The target is a carrier domain-containing protein from the bacterial family Comamonadaceae. Its site is a mostly helical surface with an adjoining loop, where exposed hydrophobic side chains lie among acidic ones.

Target sequence: MNELTLTTPTARDALAKLIFETLAKRMRRPVEELNLQTSFESLQMDSLDLAEMLFLLEEELKTTIPLDQGVKLQSIGDVLELVTNTLQEASLKTVTSPQQ

Starting binder, a 93-residue minibinder: SEEYEYLYAIIYYLMKYGKDKIEQLKNYLVYNMGLNDEEVKELEEILEDIDELSKTKDGEGADEIIERFLRLREKIRERLERRRERERERERQ

Structure prediction before any mutation:
Amino acid sequence: MNELTLTTPTARDALAKLIFETLAKRMRRPVEELNLQTSFESLQMDSLDLAEMLFLLEEELKTTIPLDQGVKLQSIGDVLELVTNTLQEASLKTVTSPQQ
Amino acid sequence: SEEYEYLYAIIYYLMKYGKDKIEQLKNYLVYNMGLNDEEVKELEEILEDIDELSKTKDGEGADEIIERFLRLREKIRERLERRRERERERERQ
């Protein structure tokens, strides 16, 4: 009872950490160099590099992350928003709320 | 080298996740890198060969696919860099 309410990080914070660790490992950079405002252009990443990162995240999260033609990702924060929205939609499908 | 390992990872993920992911990647790159018709055709041929590679179990041909990817990627980057240089020259006026 206490473990879930006291020690569970927000899903958003956990996702941000995963994204930073995934990108730092792939680019062989210290994770502390990355933040949500870091642009992919500053990391010299192109759209192929971004697609690979999203594929790695799909594997880690065991979910499908949409990569359609309209997706514009300029910074790490943009990826966090995309992944957050994807997981929130999946979470909302499993609501088992009783009446109050 | 590192580029080969990098592209091998991409090919591996495309083979693992199948045709729908291959189509998503194609559409994403065409749109976001602004590929011309020749580049789109070459990309489509490369991705078709990845799909065919996934149907064989010997893995033969992966190095050739990687080399074609590298050449295409370099071609696109050079075209985009020349475009940026022309834009800087116009602003100089």

All structures and binding outcomes here are predictions from modelled interfaces, not measurements. The binder meets the target's Leu48 and Phe55, its acidic Asp46, Asp49, Glu52, Glu58 and Glu59, and its loop around Leu67, using helices 1, 2 and 4. Each step mutates the parent, meaning the best design so far.

Binder Ile10, in helix 1, packs against the target's Leu48 and Glu52. Following I10V, how does binding compare with the parent's?

Prediction: It is comparable. Valine, one carbon shorter, keeps Glu52 but no longer reaches Leu48, a contact that seems dispensable from this position. The starting design remains the parent.

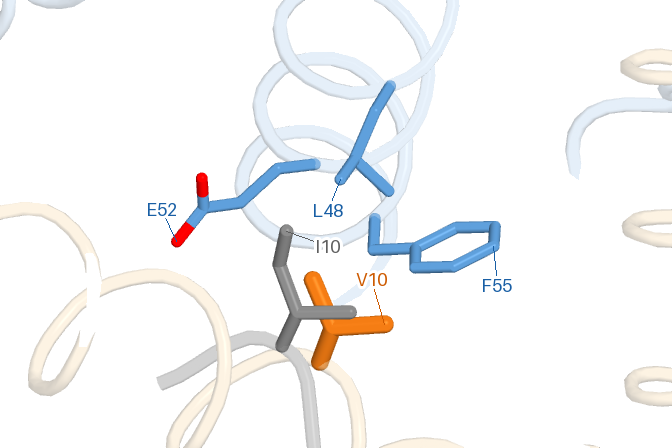
I10V near target Leu48, Glu52 and Phe55, with the old side chain gray, the new one orange and target residues blue. The close-ups each come from a single predicted structure, whose polar contacts are dashed; some don't hold up in repeat predictions, and the text doesn't count them.

Binder Asn32, in helix 2, only grazes the target's Ser47, Val71 and Lys72. Does N32S reduce affinity?

Prediction: No, affinity seems to increase. Ser32 hydrogen-bonds to Ser47, although binder Gln24 loses its bond to the target's Leu67 backbone. A short hydroxyl side chain probably suits this close approach better than an amide. N32S joins the parent.

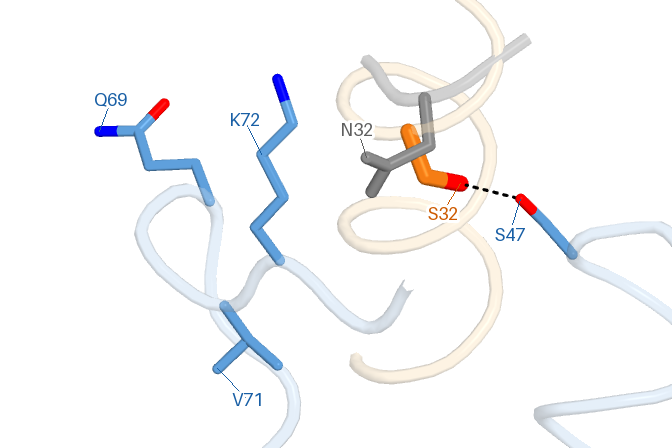
N32S near target Ser47, Gln69, Val71 and Lys72.

Binder Leu29, in helix 2, rests on the target's Ser47 and Leu48. Is binding increased, decreased or unchanged by L29Q?

Prediction: Greatly decreased. The variant cannot be placed reliably on the target. A polar amide is probably a poor substitute for leucine against the hydrophobic Leu48. Leu29 stays.

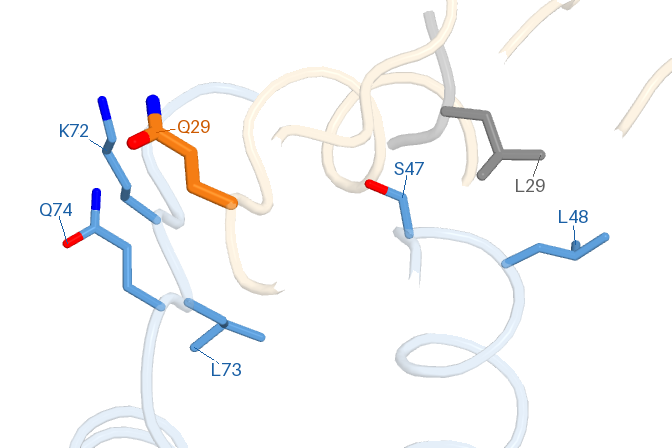
L29Q, overlaid on the earlier design's pose, near target Ser47, Leu48 and Leu73.

Binder Leu25, also in helix 2, packs against the target's Phe55. Is it true that L25V would impair recognition?

Prediction: True, recognition would be impaired, and the modelled arrangement becomes uncertain. Valine may be too short to reach the ring, and its branching near the backbone is less favorable in a helix. The mutation is dropped.

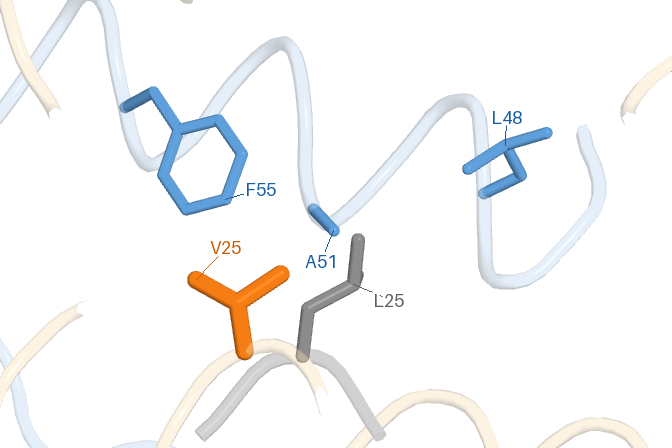
L25V near target Leu48, Ala51 and Phe55.

L25W puts a large aromatic side chain in place of the same leucine against target Phe55. Is this variant worse at binding than the parent?

Prediction: Yes, much worse, with no dependable binding geometry. Since smaller and larger hydrophobic residues both lose ground, the position appears to need leucine's size and shape. Leu25 is retained.

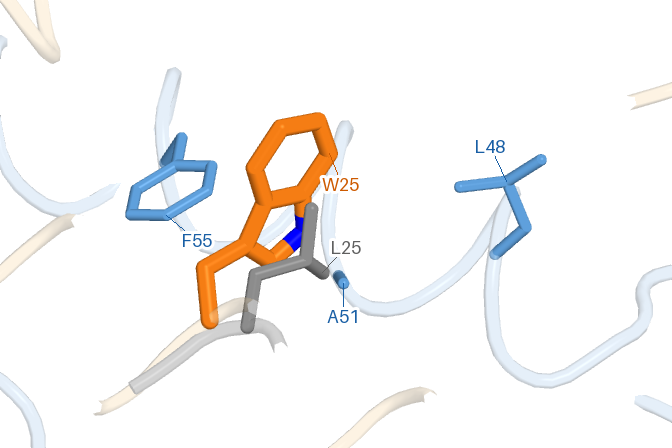
L25W near target Leu48, Ala51 and Phe55.

Binder Tyr28, in helix 2, lies against the target's Ser47 and Leu67. What does Y28R do to the interaction?

Prediction: It loosens it severely, leaving no convincing complex. Arginine replaces a broad ring with a flexible, charged chain, which likely covers Leu67 poorly. The parent is unchanged.

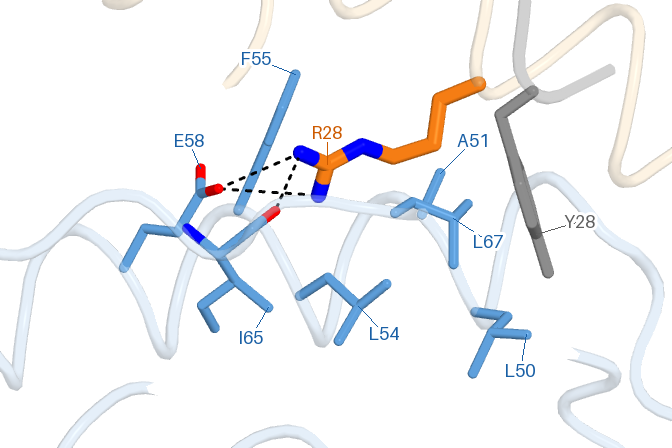
Y28R near target Leu50, Ala51, Phe55 and Leu67.

L29R places a positive charge where binder Leu29 contacts the target's Ser47 and Leu48. How does binding compare with the parent's?

Prediction: It is far worse, and the binder's placement is unresolved. Together with the glutamine result, this suggests that position 29 needs a nonpolar side chain, despite the acidic residues on the target. Leucine stays.

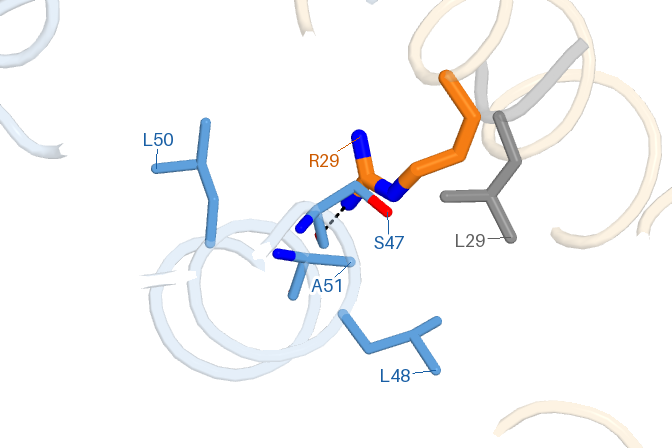
L29R near target Ser47, Leu48, Leu50 and Ala51.

Binder Met33, in helix 2, packs against the target's Ser47. Does M33K reduce affinity?

Prediction: Yes, affinity seems to fall steeply, and no trustworthy pose emerges. Lysine is similar in length, but its charged tip may be costly to strip of water here, even with target Asp46 nearby. Met33 is kept.

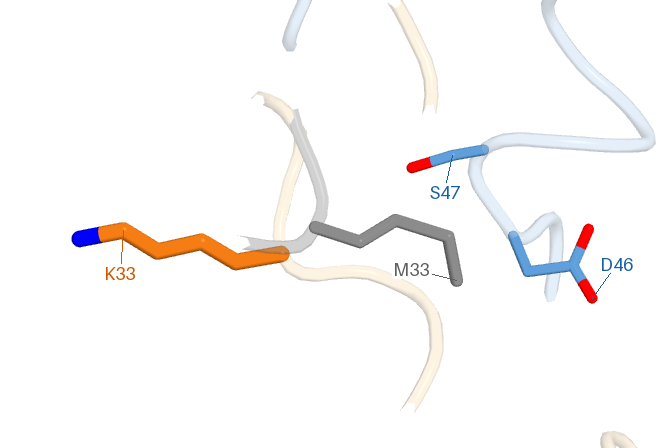
M33K near target Asp46 and Ser47.

Binder Tyr6, in helix 1, packs against the target's Arg26, Leu48, Asp49 and Glu52, hydrogen-bonding to Asp49 and to the Leu48 and Asp49 backbone. In helix 2, binder Lys21 lies on target Phe55 and forms a salt bridge with Glu58, while binder Gln24 skims target Thr64, Ile65 and Leu67. Does Y6R+K21L+Q24V increase binding, decrease it or leave it unchanged?

Prediction: Binding is greatly decreased, with no reliable docking. Leucine cannot form the Glu58 salt bridge, and Arg6 might repel target Arg26, but the blame cannot be assigned among simultaneous mutations. None is kept.

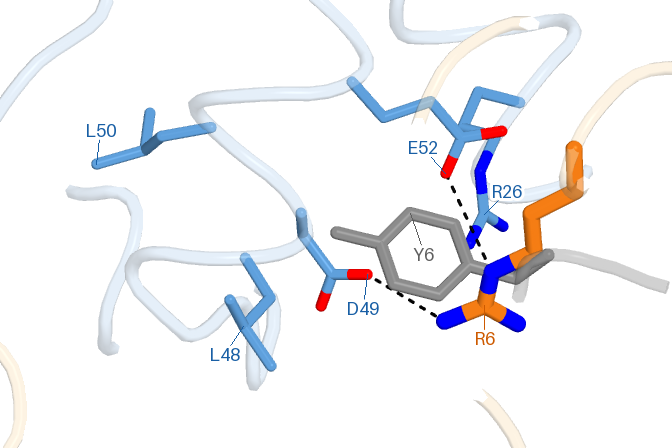
Y6R near target Arg26, Leu48, Asp49 and Glu52.

Binder Ser32 hydrogen-bonds to the target's Ser47. Is it true that S32L would impair recognition?

Prediction: True, and severely; the complex no longer has a well-defined pose. Leucine removes the hydroxyl and adds bulk. With serine also outperforming asparagine, a tight, polar spot is the likely explanation. Ser32 stays.

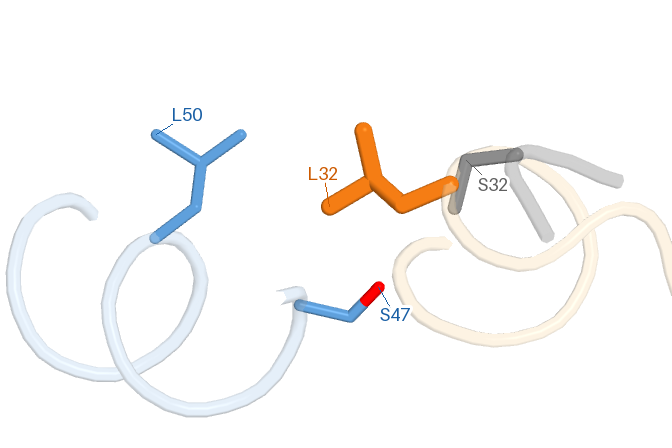
S32L near target Ser47 and Leu50.

Y6T by itself replaces the binder tyrosine that spans target Arg26, Leu48, Asp49 and Glu52 and hydrogen-bonds around Asp49. Is the variant worse at binding than the parent?

Prediction: No, it is much better. Thr6 hydrogen-bonds to Arg26 and Glu52 and packs on Glu52, which binder Ala9 now touches too. The smaller side chain may let helix 1 settle closer, so tyrosine's wider reach was not necessarily a better fit. The parent now carries N32S+Y6T.

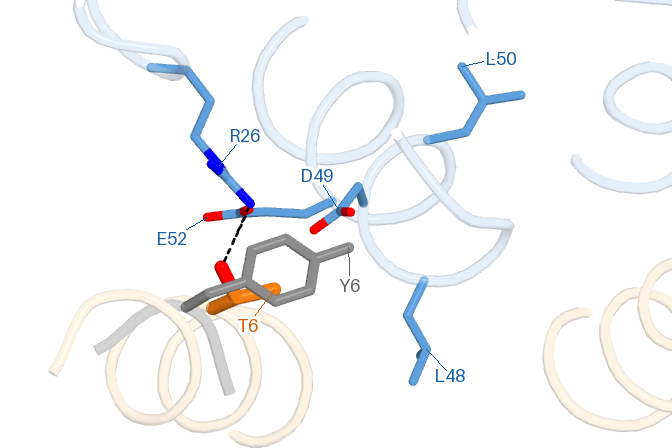
Y6T near target Arg26, Leu48, Asp49 and Glu52.

M33H puts a polar ring where binder Met33 meets the target's Ser47. What does it do to the interaction?

Prediction: It loosens it greatly. His33 both packs on and hydrogen-bonds to Ser47, but binder Ser32 loses its own bond to that residue. Histidine may disrupt its neighbor, and, like lysine, may be too polar for the position. Methionine remains.

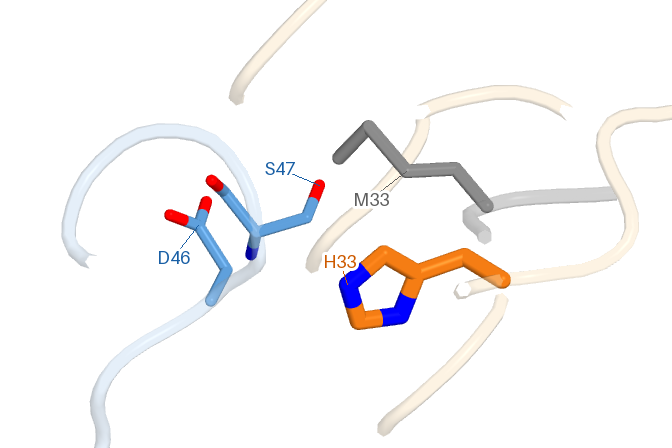
M33H near target Asp46 and Ser47.

Binder Gln24 brushes the target's Pro66 and Leu67, and binder Tyr28 packs on Ser47 and Leu67. Binder Arg73, in helix 4, forms salt bridges with target Asp46 and Asp49 and rests on Leu48. Following Q24M+Y28L+R73N, how does binding compare with the parent's?

Prediction: It is far worse. Met24 reaches Phe55 and Leu28 packs on Ala51 and Leu67, but Asn73 hardly reaches Asp46 or Leu48. Binder Thr6 gains contact with Leu48 as binder Phe69 loses it, and binder Tyr13 stops packing on Glu58 and Glu59. The missing salt bridges are a plausible cause, though no mutation is isolated. All are discarded.

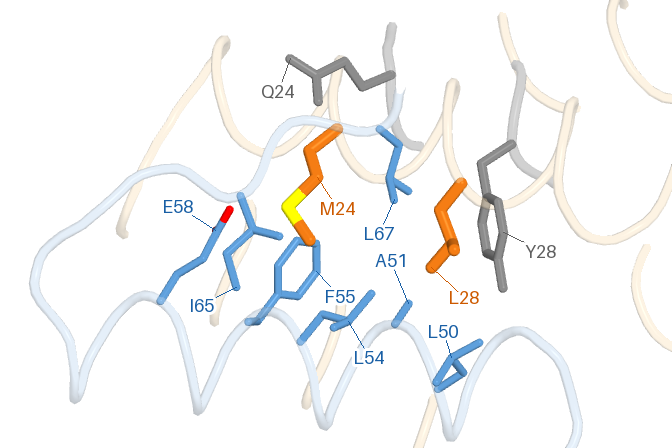
Y28L and Q24M near target Ala51, Phe55, Ile65 and Leu67.

Binder Tyr13, in helix 1, packs against the target's Phe55, Glu58 and Glu59 and hydrogen-bonds to Glu58. Does Y13S reduce affinity?

Prediction: Yes, affinity seems to drop sharply. Ser13 keeps only Phe55, and a salt bridge between binder Arg84 and target Glu41 also disappears. Serine has a hydroxyl, but apparently lacks the ring needed to cover this surface and deliver that group to Glu58. Tyr13 stays.

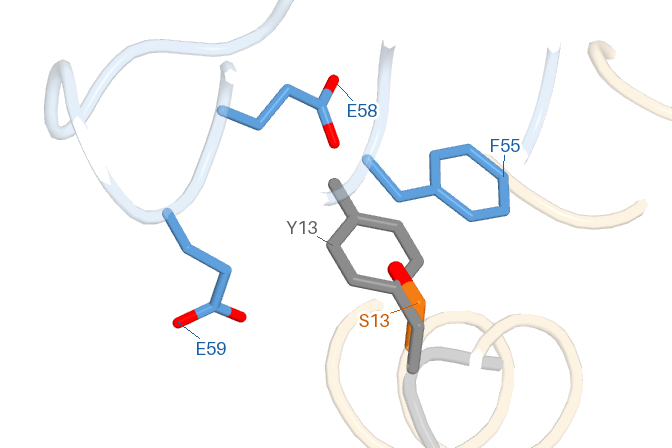
Y13S near target Phe55, Glu58 and Glu59.

Binder Phe69, in helix 4, touches the target's Leu48. Is binding increased, decreased or unchanged by F69M?

Prediction: Essentially unchanged. Met69 makes no persistent contact with the target, so this packing looks secondary, perhaps because other binder residues also cover Leu48. The parent keeps Phe69.

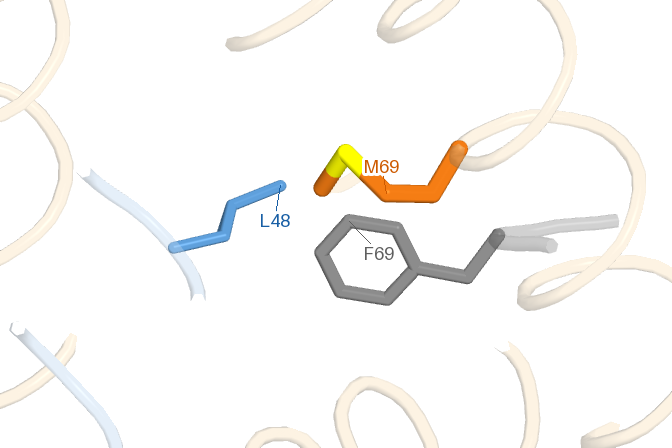
F69M near target Leu48.

Binder Lys21 lies along the target's Phe55 and pairs its charge with Glu58. Is it true that K21E would impair recognition?

Prediction: True, recognition would suffer badly, and no credible pose is found. Reversing the charge probably turns attraction to Glu58 into repulsion. Lys21 is retained.

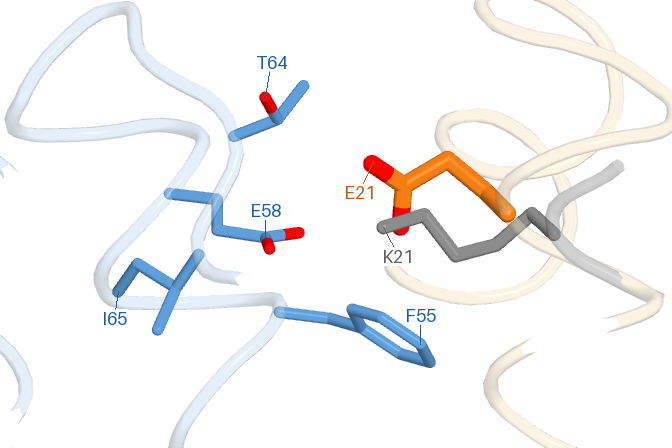
K21E near target Phe55, Glu58, Thr64 and Ile65.

Binder Tyr28 contacts target Ser47 and Leu67, binder Met33 contacts Ser47, and binder Lys57 sits in a loop with no lasting target contact. Is Y28W+M33F+K57G worse at binding than the parent?

Prediction: No, they are comparable. Trp28 packs on Ser47, Leu50, Leu67 and Asp68 and hydrogen-bonds to the Val71 backbone. Phe33 covers Asp46, Ser47 and Leu48, while Gly57 stays clear of the target. The added contacts do not explain the level result; gains and costs may cancel. The parent stands.

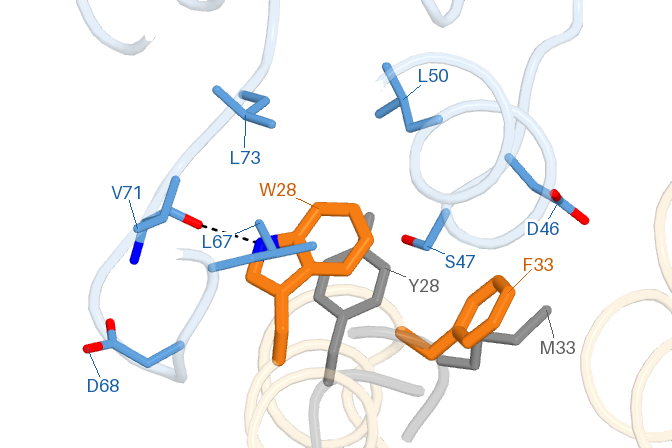
Y28W and M33F near target Asp46, Ser47, Leu50, Leu67 and Val71.

In helix 1, binder Ala9 touches the target's Glu52 and binder Tyr17 hydrogen-bonds to Glu59; in helix 2, Tyr28 packs on target Ser47 and Leu67. What does A9R+Y17K+Y28W do to the interaction?

Prediction: It tightens it. Arg9 packs on Glu52 and forms a salt bridge with it, despite nearing the like-charged target Arg26. Trp28 covers Ser47, Leu50 and Leu67 and bonds to the Val71 backbone, while Lys17 gives up Glu59 and only grazes Thr64. Binder Lys21 gains a hydrogen bond to the target's Ile65 backbone, although the Tyr13 packing on Glu58 and the Arg84 bridge to Glu41 are lost. The new salt bridge and larger ring may both help, but neither is tested alone. All three mutations are kept.

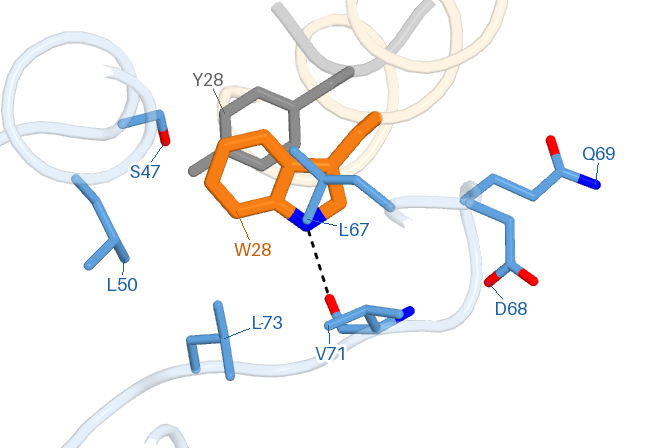
Y28W near target Ser47, Leu50, Leu67 and Val71.

The best design overall is therefore Y6T+A9R+Y17K+Y28W+N32S. It has a confidently modelled interface and is predicted to bind far better than the starting binder.

Final sequence: SEEYETLYRIIYYLMKKGKDKIEQLKNWLVYSMGLNDEEVKELEEILEDIDELSKTKDGEGADEIIERFLRLREKIRERLERRRERERERERQ

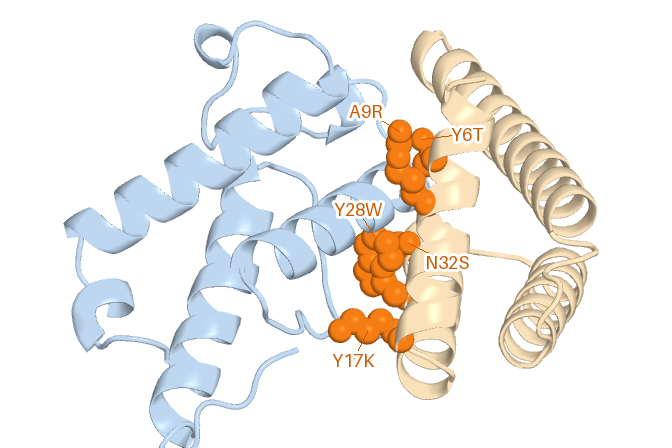
The whole final complex, with the target pale blue, the binder pale orange and side chains that differ from the start as orange spheres.

For this target, the predictions favor closely fitted hydrophobic residues bordered by complementary polar ones. On the binder, that means leucine at 25 against target Phe55, leucine at 29 against Leu48, and tyrosine at 13 spanning Phe55, Glu58 and Glu59. Position 28 seems to suit an aromatic ring beside target Leu67, and position 33 a nonpolar side chain beside Ser47. Small hydroxyl residues give the clearest individual gains: threonine at 6 for target Arg26 and Glu52, and serine at 32 for Ser47. Binder Lys21 supplies positive charge for Glu58. Binder Arg73, facing Asp46 and Asp49, and Arg9, facing Glu52, fit the same pattern, though their evidence comes only from combined mutations. Binder positions 10 and 69 tolerate conservative changes.

The predictions argue against polar or charged residues at binder positions 29 and 33, arginine at 28, an acid at 21, bulk at 6 or 32, trimming Tyr13 to serine, and resizing Leu25. They favor side chains that fit their part of the surface over those that simply touch more of it.